# Nanobody mutations against an Actinoplanes Tim44-like protein

The target is a Tim44-like domain-containing protein from Actinoplanes.

Target sequence: MLVSLYDDATEIKRTDPNIVLVEFLGAYLTDRDDQEAELYSCKAGVEFSQLREFRDEVKRVEVNYSVGIVVAWKNLSIQVLGNRATARVDIVRTISGGGEETFDPWKFEMSDEDGWRVCSADPA

Starting nanobody, numbered sequentially rather than by an antibody scheme: EVQLVESGGGLVQPGRSLTLSCAASGFPVSTATLGWYRQAPGKQRELVATIYLGLHFYADSVKGRFTISRDNAKNSIYLQMNSLRPEDTALYYCAALLRGEDDTYWGQGTQVTVSS

A model of the two together, with the target as the first chain:
Amino acid sequence: MLVSLYDDATEIKRTDPNIVLVEFLGAYLTDRDDQEAELYSCKAGVEFSQLREFRDEVKRVEVNYSVGIVVAWKNLSIQVLGNRATARVDIVRTISGGGEETFDPWKFEMSDEDGWRVCSADPA
Amino acid sequence: EVQLVESGGGLVQPGRSLTLSCAASGFPVSTATLGWYRQAPGKQRELVATIYLGLHFYADSVKGRFTISRDNAKNSIYLQMNSLRPEDTALYYCAALLRGEDDTYWGQGTQVTVSS
């Protein structure tokens, strides 16, 4: 009974593309953890170069100005067609302690490869 | 050639206002993160205010008194300093971080002195 609960708690579930995308965004943008983000990424043919540059720019500003930048997202929308999905989301930046937000629209392509995964991210 | 030129410093009485200007050349200010730093005698250089995209940040010591602004048409940023205090006395520097670059560009500084 407890062993079954632990197994379920550690198993990555990729049946819902909304949940997979949120987990990917948390790992990639919030935690900035490439290993964790890979768990939610397509097995081959991934294209994250523009999202990586976004993340790198945020880091450069934080370091050079000694400020914290919180990255979040809003307005998530997914359209599923067969084993493919296109997601749109506004990525939001805020300087810690400030009240202002930027909104950057992004488009994510997803594929159902024995569970949903994120394949690419590009500005919308 | 990237260049930042500060102006507008001077001697002012406590409680008065002063506006600093920073004219940029060699890059559009709209594409950079820009800010004001200051260094008082015997102290480390400290960030006063920054503007990143449409986001503004102010050091706690200047919140409510100072305002950073950007004018893309004049390729300049400004620091409006209100309710000046003697502890605001410092050499004020304009700084720019250009997109995709790791290093900050600095101006030569403009002196602000607040005394009775």
């Amino acid at each position: 009974m407890l062993v079954s609960l632990y197994d379920d708690a550690t198993e990555i579930k990729r049946t819902d593309p909304n949940i997979v995308l949120v987990e990917f965004l948390g790992a990639y943008l919030t935690d900035r953890d490439d290993q964790e983000a890979e768990l939610y990424s397509c097995k081959a043919g991934v294209e994250f170069s523009q999202l990586r540059e976004f993340r790198d720019e945020v880091k450069r500003v934080e370091v050079n100005y000694s400020v914290g930048i919180v990255v979040a997202w809003k307005n998530l929308s997914i359209q599923v067609l067969g084993n493919r999905a296109t997601a749109r989301v506004d990525i939001v930046r805020t300087i810690s302690g400030g009240g202002e937000e930027t909104f950057d629209p992004w488009k994510f392509e997803m594929s159902d490869e024995d569970g949903w995964r994120v394949c690419s991210a590009d500005p919308a | 050639e990237v260049q930042l030129v500060e102006s507008g410093g001077g001697l002012v009485q406590p409680g008065r206002s002063l506006t600093l200007s920073c004219a940029a050349s060699g890059f559009p200010v709209s594409t950079a993160t820009l800010g004001w730093y200051r260094q008082a005698p015997g102290k480390q250089r400290e960030l006063v205010a920054t503007i990143y995209l449409g986001l503004h940040f102010y050091a706690d010591s200047v919140k409510g008194r100072f305002t950073i602004s950007r004018d893309n048409a004049k390729n300049s940023i400004y620091l409006q300093m209100n309710s000046l205090r003697p502890e605001d006395t410092a050499l004020y520097y304009c700084a720019a971080l250009l997109r995709g670059e790791d290093d900050t560009y600095w101006g030569q500084g403009t002196q602000v002195t607040v005394s009775s």

All structures and binding effects here are computed, and would need experiments to confirm them.

## The CDR2 and CDR3 loops

Q: Would the binder bind better or worse after A96Y in CDR3?

A: Worse, the prediction suggests, so the starting design remains the reference, the best design so far. A96 only grazes target Y65, and the tyrosine mutant cannot be placed reliably on the target. There may be no room for a ring here.

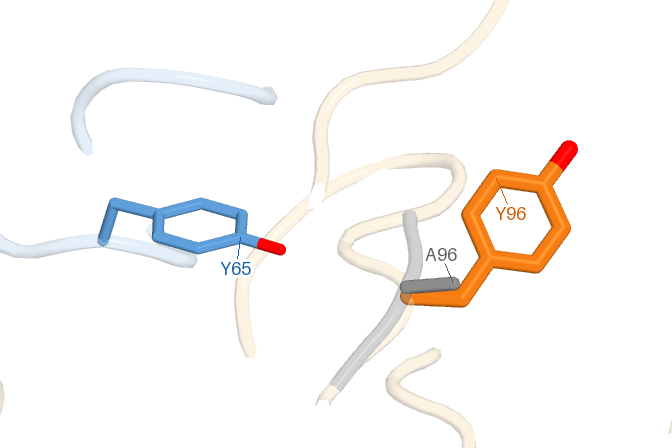
A96Y, laid onto the earlier design's pose near target Y65, with the old side chain gray, the new one orange and the target blue. Dashes in these pictures mark polar contacts in a single prediction; the description keeps to bonds found in a majority of the models.

Q: Could L55F in CDR2 strengthen the binder's hold on the target?

A: No, it is expected to reduce binding. L55 nestles among target R93, T94, I95, E100, E101 and T102, while the mutant has no dependable pose. Phenylalanine is also hydrophobic, so the likely trouble is fitting a larger, flat ring where a branched chain sits.

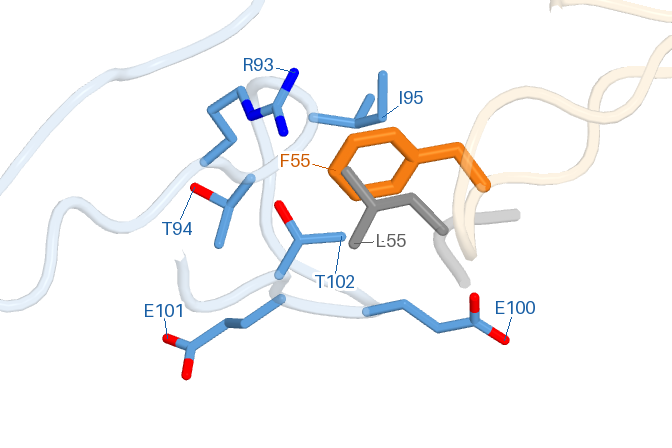
L55F among target R93, T94, I95, E100, E101 and T102.

Q: What's the verdict on G54K in CDR2 together with R99F in CDR3?

A: Favourable: predicted binding improves, and both mutations enter the reference. G54 only brushes target E100 and T102, whereas K54 rests against T102. R99 has no lasting partner, whereas F99 lies against target E57. Either added contact could explain the gain, since neither mutation is tested alone.

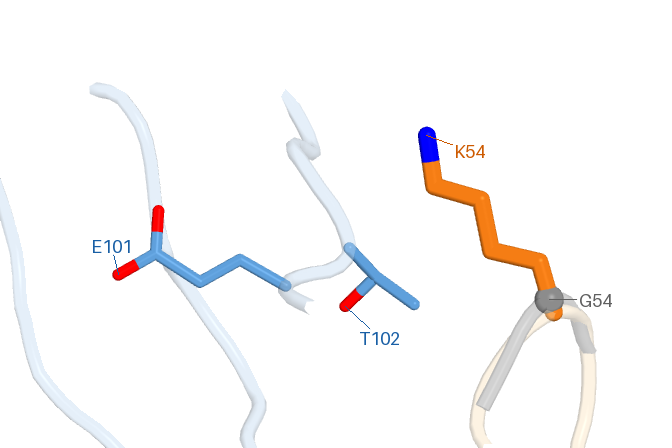
G54K beside target E101 and T102.

Q: Is H56T in CDR2, paired with D102S in CDR3, harmful or helpful to the complex?

A: Very harmful, by prediction. In the reference, H56 leans on target E100 and hydrogen-bonds to it through both backbone and side chain, while the backbone of binder D102 bonds to target N64. The mutant yields no trustworthy pose. Threonine may be too short to replace histidine, but the two mutations' effects cannot be separated.

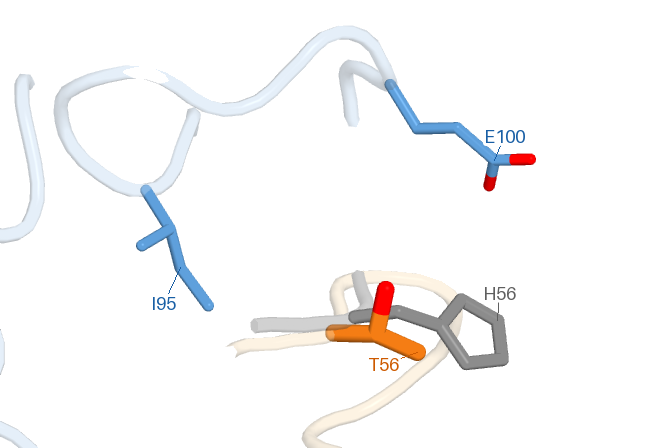
H56T beside target I95 and E100.

Q: What consequence does G100D in CDR3 have for binding?

A: Modelled binding becomes weaker. The backbone of G100 hydrogen-bonds to target E57; D100 loses that bond and merely skims target R60. Binder T104 also loses its bond to target N64. New bonds from binder Y52 to target E57 and from the binder's F99 backbone to target R60 do not compensate. The loop may need glycine's flexibility, and aspartate may also be repelled by the acidic patch on the target's helix.

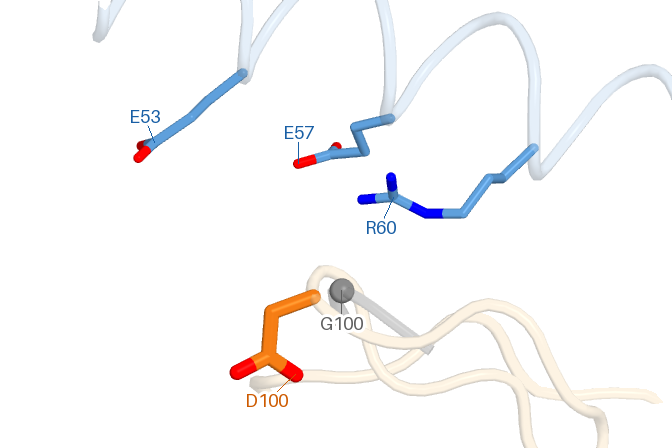
G100D near target E53, E57 and R60.

Q: Does the CDR2 mutant L53D show enhanced affinity over the reference?

A: Yes, predicted affinity is greatly enhanced, and this mutant becomes the reference. L53 touches target T102, while D53 lies against target R93 and forms a salt bridge with it. That charge pairing apparently outweighs repulsion from nearby target D104. Elsewhere, binder Y52 gains contact with target I95, and binder K63 hydrogen-bonds to the backbone of target G97.

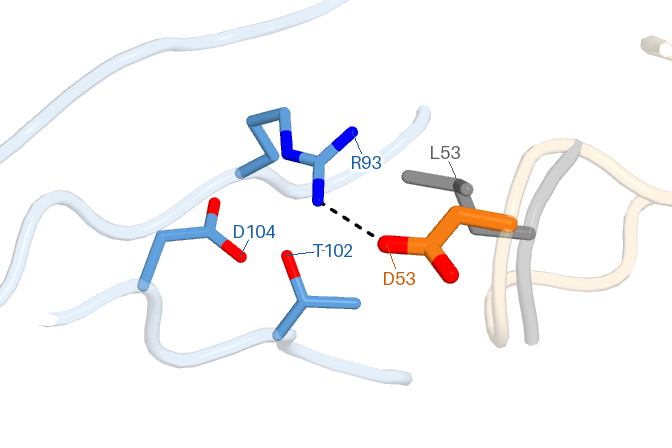
L53D with target R93, T102 and D104.

Q: Would the binder bind better or worse after Y52Q in CDR2?

A: Far worse, according to the calculation. Y52 spans the target's helix and strands, touching V61, I69, R93 and I95 and hydrogen-bonding to R93. No convincing pose emerges for the mutant. Glutamine can form hydrogen bonds too, but probably cannot replace the ring's broad packing surface.

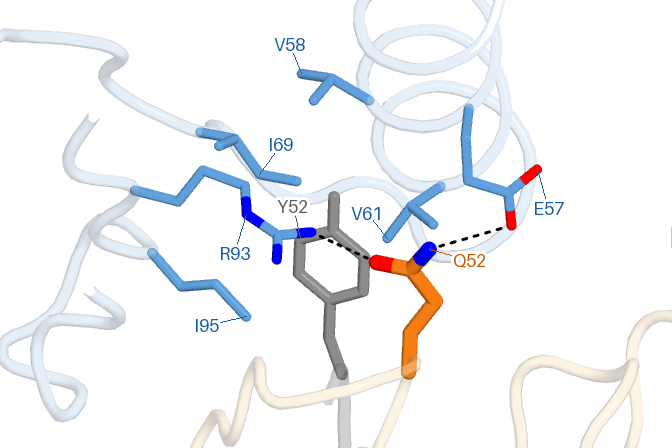
Y52Q among target E57, V58, V61, I69, R93 and I95.

Q: Could L97R in CDR3 tighten the complex?

A: No, it is predicted to reduce binding sharply. L97 lies along the target's helix against R60, V61, N64 and Y65, and R97 keeps only the N64 contact. Binder T33 also loses its contact with target V61 and its bond to Y65, and binder Y37 loses its bond to target N64. A long, charged side chain seems to unsettle this whole patch.

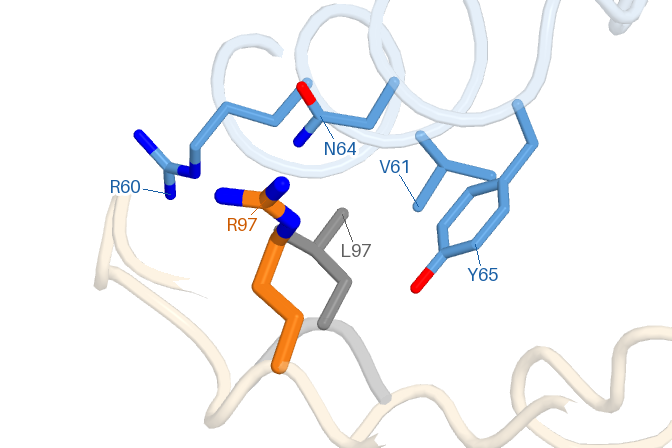
L97R against target R60, V61, N64 and Y65.

Q: What's the verdict on D53G in CDR2 combined with D102S in CDR3?

A: Unfavourable, with much weaker computed binding. G53 gives up the salt bridge to target R93 and finds no stable contact, while S102 retains the backbone bond to target N64. Losing the bridge is a plausible cause, given the gain from L53D alone, although D102S may contribute.

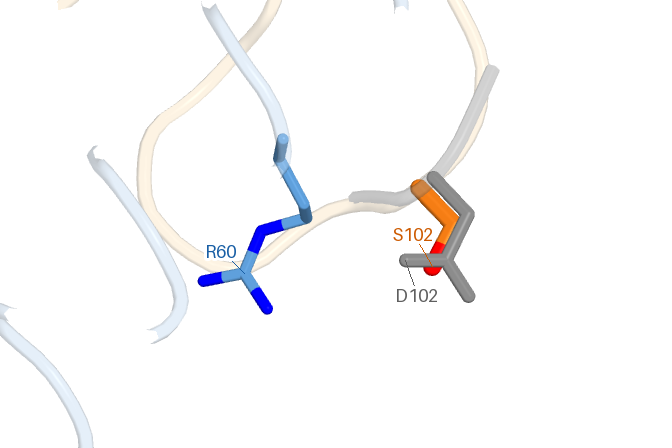
D102S near target R60.

## CDR1 and the framework

Q: Is T33N in CDR1, paired with L97I in CDR3, harmful or helpful to the complex?

A: Strongly harmful in the model. N33 keeps the backbone bond and packing with target Y65, but trades contact with V61 for a hydrogen bond to E57. I97 reaches only target N64, letting go of R60, V61 and Y65. Binder Y37, Y52 and K63 also lose contacts. Poorer coverage of the helix probably matters, though neither mutation can be blamed alone.

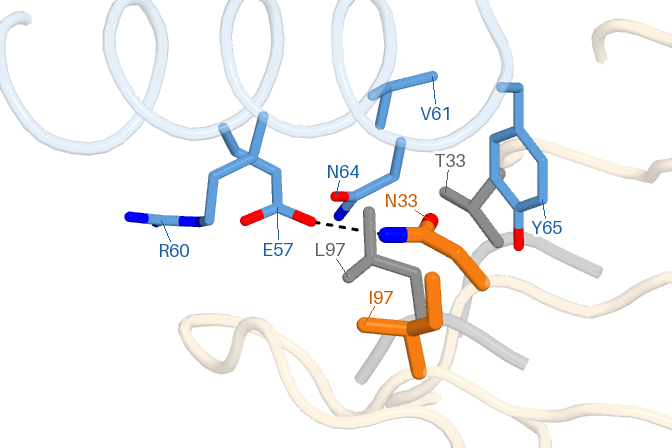
T33N and L97I with target E57, R60, V61, N64 and Y65.

Q: What consequence does L34S in CDR1 have for binding?

A: Essentially none; predicted binding is about the same, and the reference keeps L34. Leucine and serine both make only glancing contact with target Y65, so this side chain seems to contribute little to the interface.

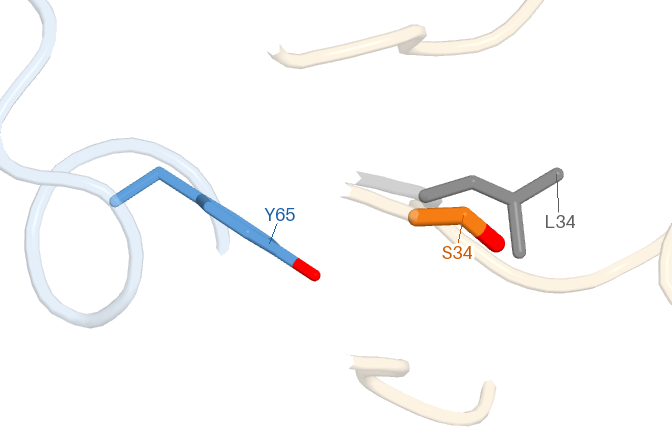
L34S near target Y65.

Q: Does the framework mutant T50R show enhanced affinity over the reference?

A: No, predicted affinity is greatly diminished. T50 sits against target Y65, and the mutant has no well-defined bound position. Binder T33, Y37 and L47 also surround that ring, probably leaving little space for a long, charged arginine.

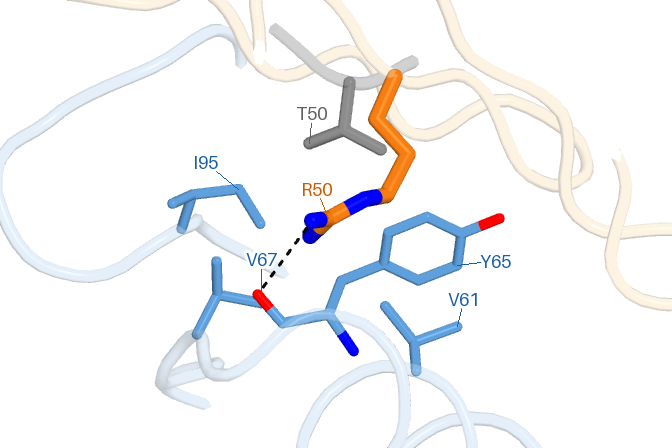
T50R with target V61, Y65, V67 and I95.

## Along the target's helix and neighbouring strands

Q: Would the binder bind better or worse after T104L in CDR3?

A: Better, by prediction, and L104 joins the reference. T104 hydrogen-bonds to target N64, whereas leucine presses against both N64 and Y65. The added nonpolar contact appears to be worth more than the lost bond, even though binder Y52 also slips away from target I95.

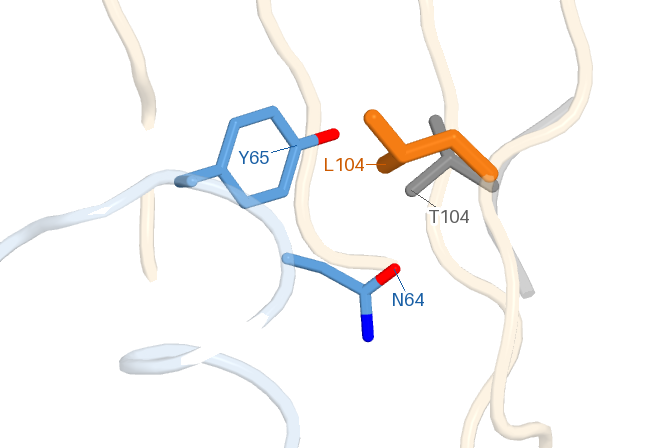
T104L beside target N64 and Y65.

Q: Could T33D in CDR1 boost binding to the target?

A: No, the model suggests it reduces binding. D33 retains contact with target V61 and the backbone bond to Y65, but no longer packs against Y65 and brings a negative charge close to target E57. Binder A95 loses its backbone bond to target Y65, although binder Y52 regains target I95. Charge repulsion is a likely contributor.

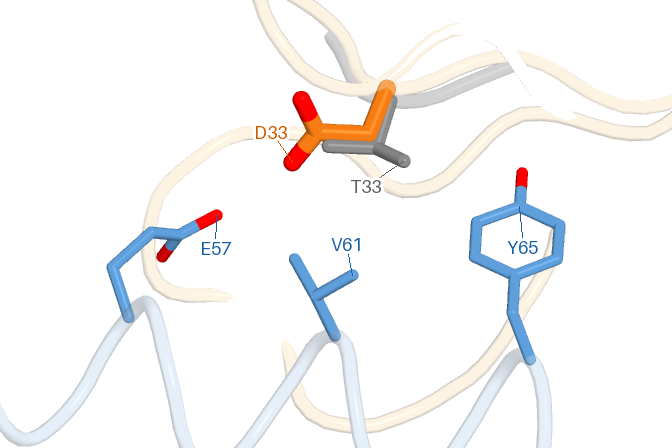
T33D with target E57, V61 and Y65.

Q: What's the verdict on G100W in CDR3?

A: Unfavourable, with far weaker predicted binding. W100 rests on target E53 but loses glycine's backbone bond to E57. Binder F99 loses its own contact with target E53, and binder A95 its bond to target Y65. New bonds from binder Y52 and E101 to target E57 and R60, respectively, do not make up for this. Aspartate and tryptophan both cost the same backbone bond, suggesting a loop shape that depends on glycine.

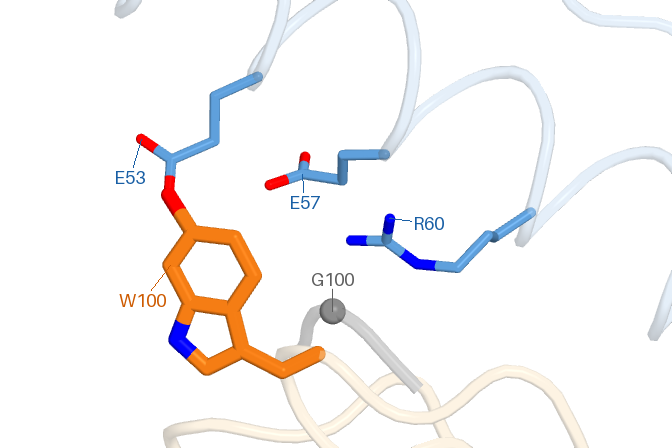
G100W near target E53, E57 and R60.

Q: Is T33A in CDR1 harmful or helpful to the complex?

A: Neither; it is computed to be roughly neutral, and T33 stays. Alanine preserves the contacts with target V61 and Y65, including the backbone bond, so threonine's hydroxyl appears dispensable. Binder D53 shifts its packing from target R93 to T102, and binder L97 loses contact with target Y65, at no evident net cost.

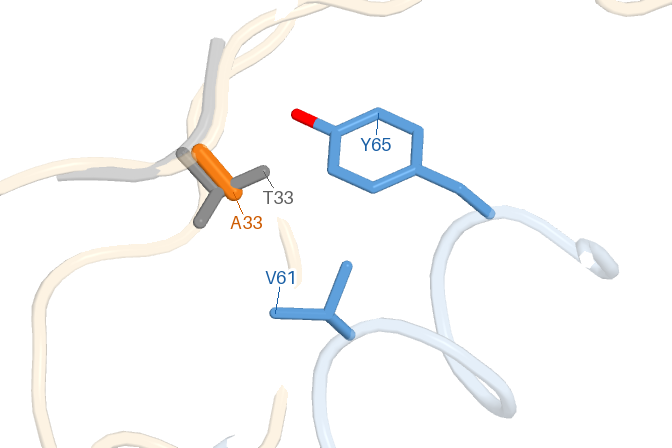
T33A beside target V61 and Y65.

Q: What consequence does D53S in CDR2, together with D102S in CDR3, have for binding?

A: Binding is expected to become weaker. S53 only brushes target R93 and T102, and being uncharged it cannot form the salt bridge. S102 again keeps the backbone bond to target N64. This fits a preference for an acid at binder position 53, but D102S is never tested alone, so its share is unknown.

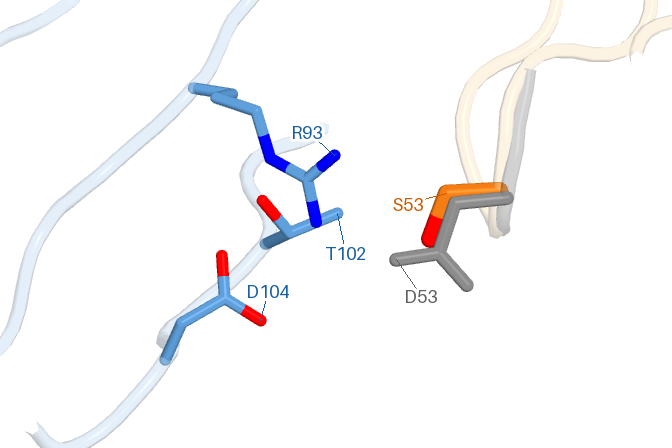
D53S with target R93, T102 and D104.

Q: Does the L97R mutant show enhanced affinity now that the reference carries L104?

A: No, modelled affinity is again greatly diminished. This time R97 forms a salt bridge with target E57, hydrogen-bonds to N64 and lies against R60 and N64. However, it abandons target V61 and Y65 and puts its positive charge near R60, while binder A95 loses its bond to target Y65. The new polar contacts apparently cannot replace leucine's hydrophobic fit.

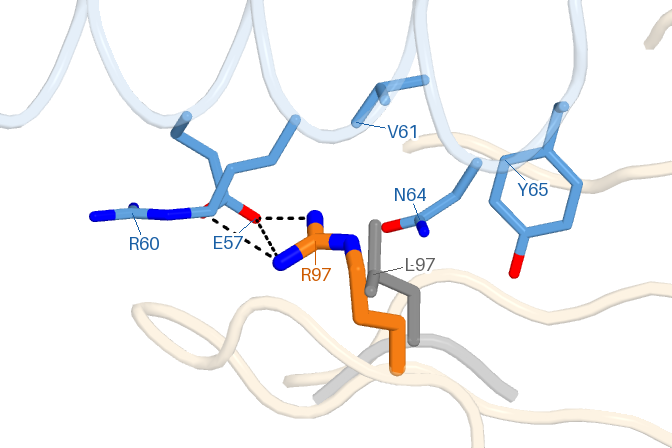
L97R with target E57, R60, V61, N64 and Y65.

## The whole interface

The best design carries L53D, G54K, R99F and T104L. It is predicted to bind far better than the start, with a confidently modelled interface.

Final sequence: EVQLVESGGGLVQPGRSLTLSCAASGFPVSTATLGWYRQAPGKQRELVATIYDKLHFYADSVKGRFTISRDNAKNSIYLQMNSLRPEDTALYYCAALLFGEDDLYWGQGTQVTVSS

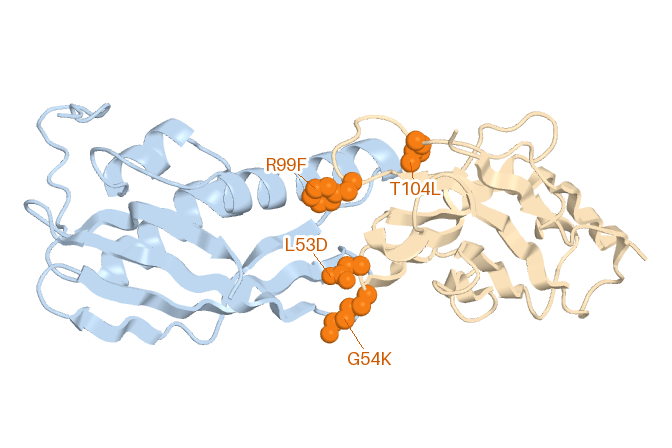
The final complex, with the target pale blue, the binder pale orange and side chains that differ from the start as orange spheres.

On the target's helix, the predictions favour close, largely nonpolar packing around V61, N64 and Y65. The binder supplies this with leucines at 97 and 104, a small uncharged residue at 33, and framework Y37 and L47. Further along, glycine at binder position 100 preserves a backbone bond to target E57.

At the target's strands, they favour an aspartate at binder position 53 to pair with target R93, a tyrosine at 52 that also reaches the helix, and a leucine at 55. Binder H56, which bonds to target E100, seems worth keeping, while binder K54 and F99 are supported only as a pair.

The predictions argue against large rings at binder positions 55, 96 and 100, arginine at 50 or 97, and aspartate at 33 or 100. A new salt bridge or hydrogen bond appears to be a poor trade when it costs the packing against target V61 and Y65.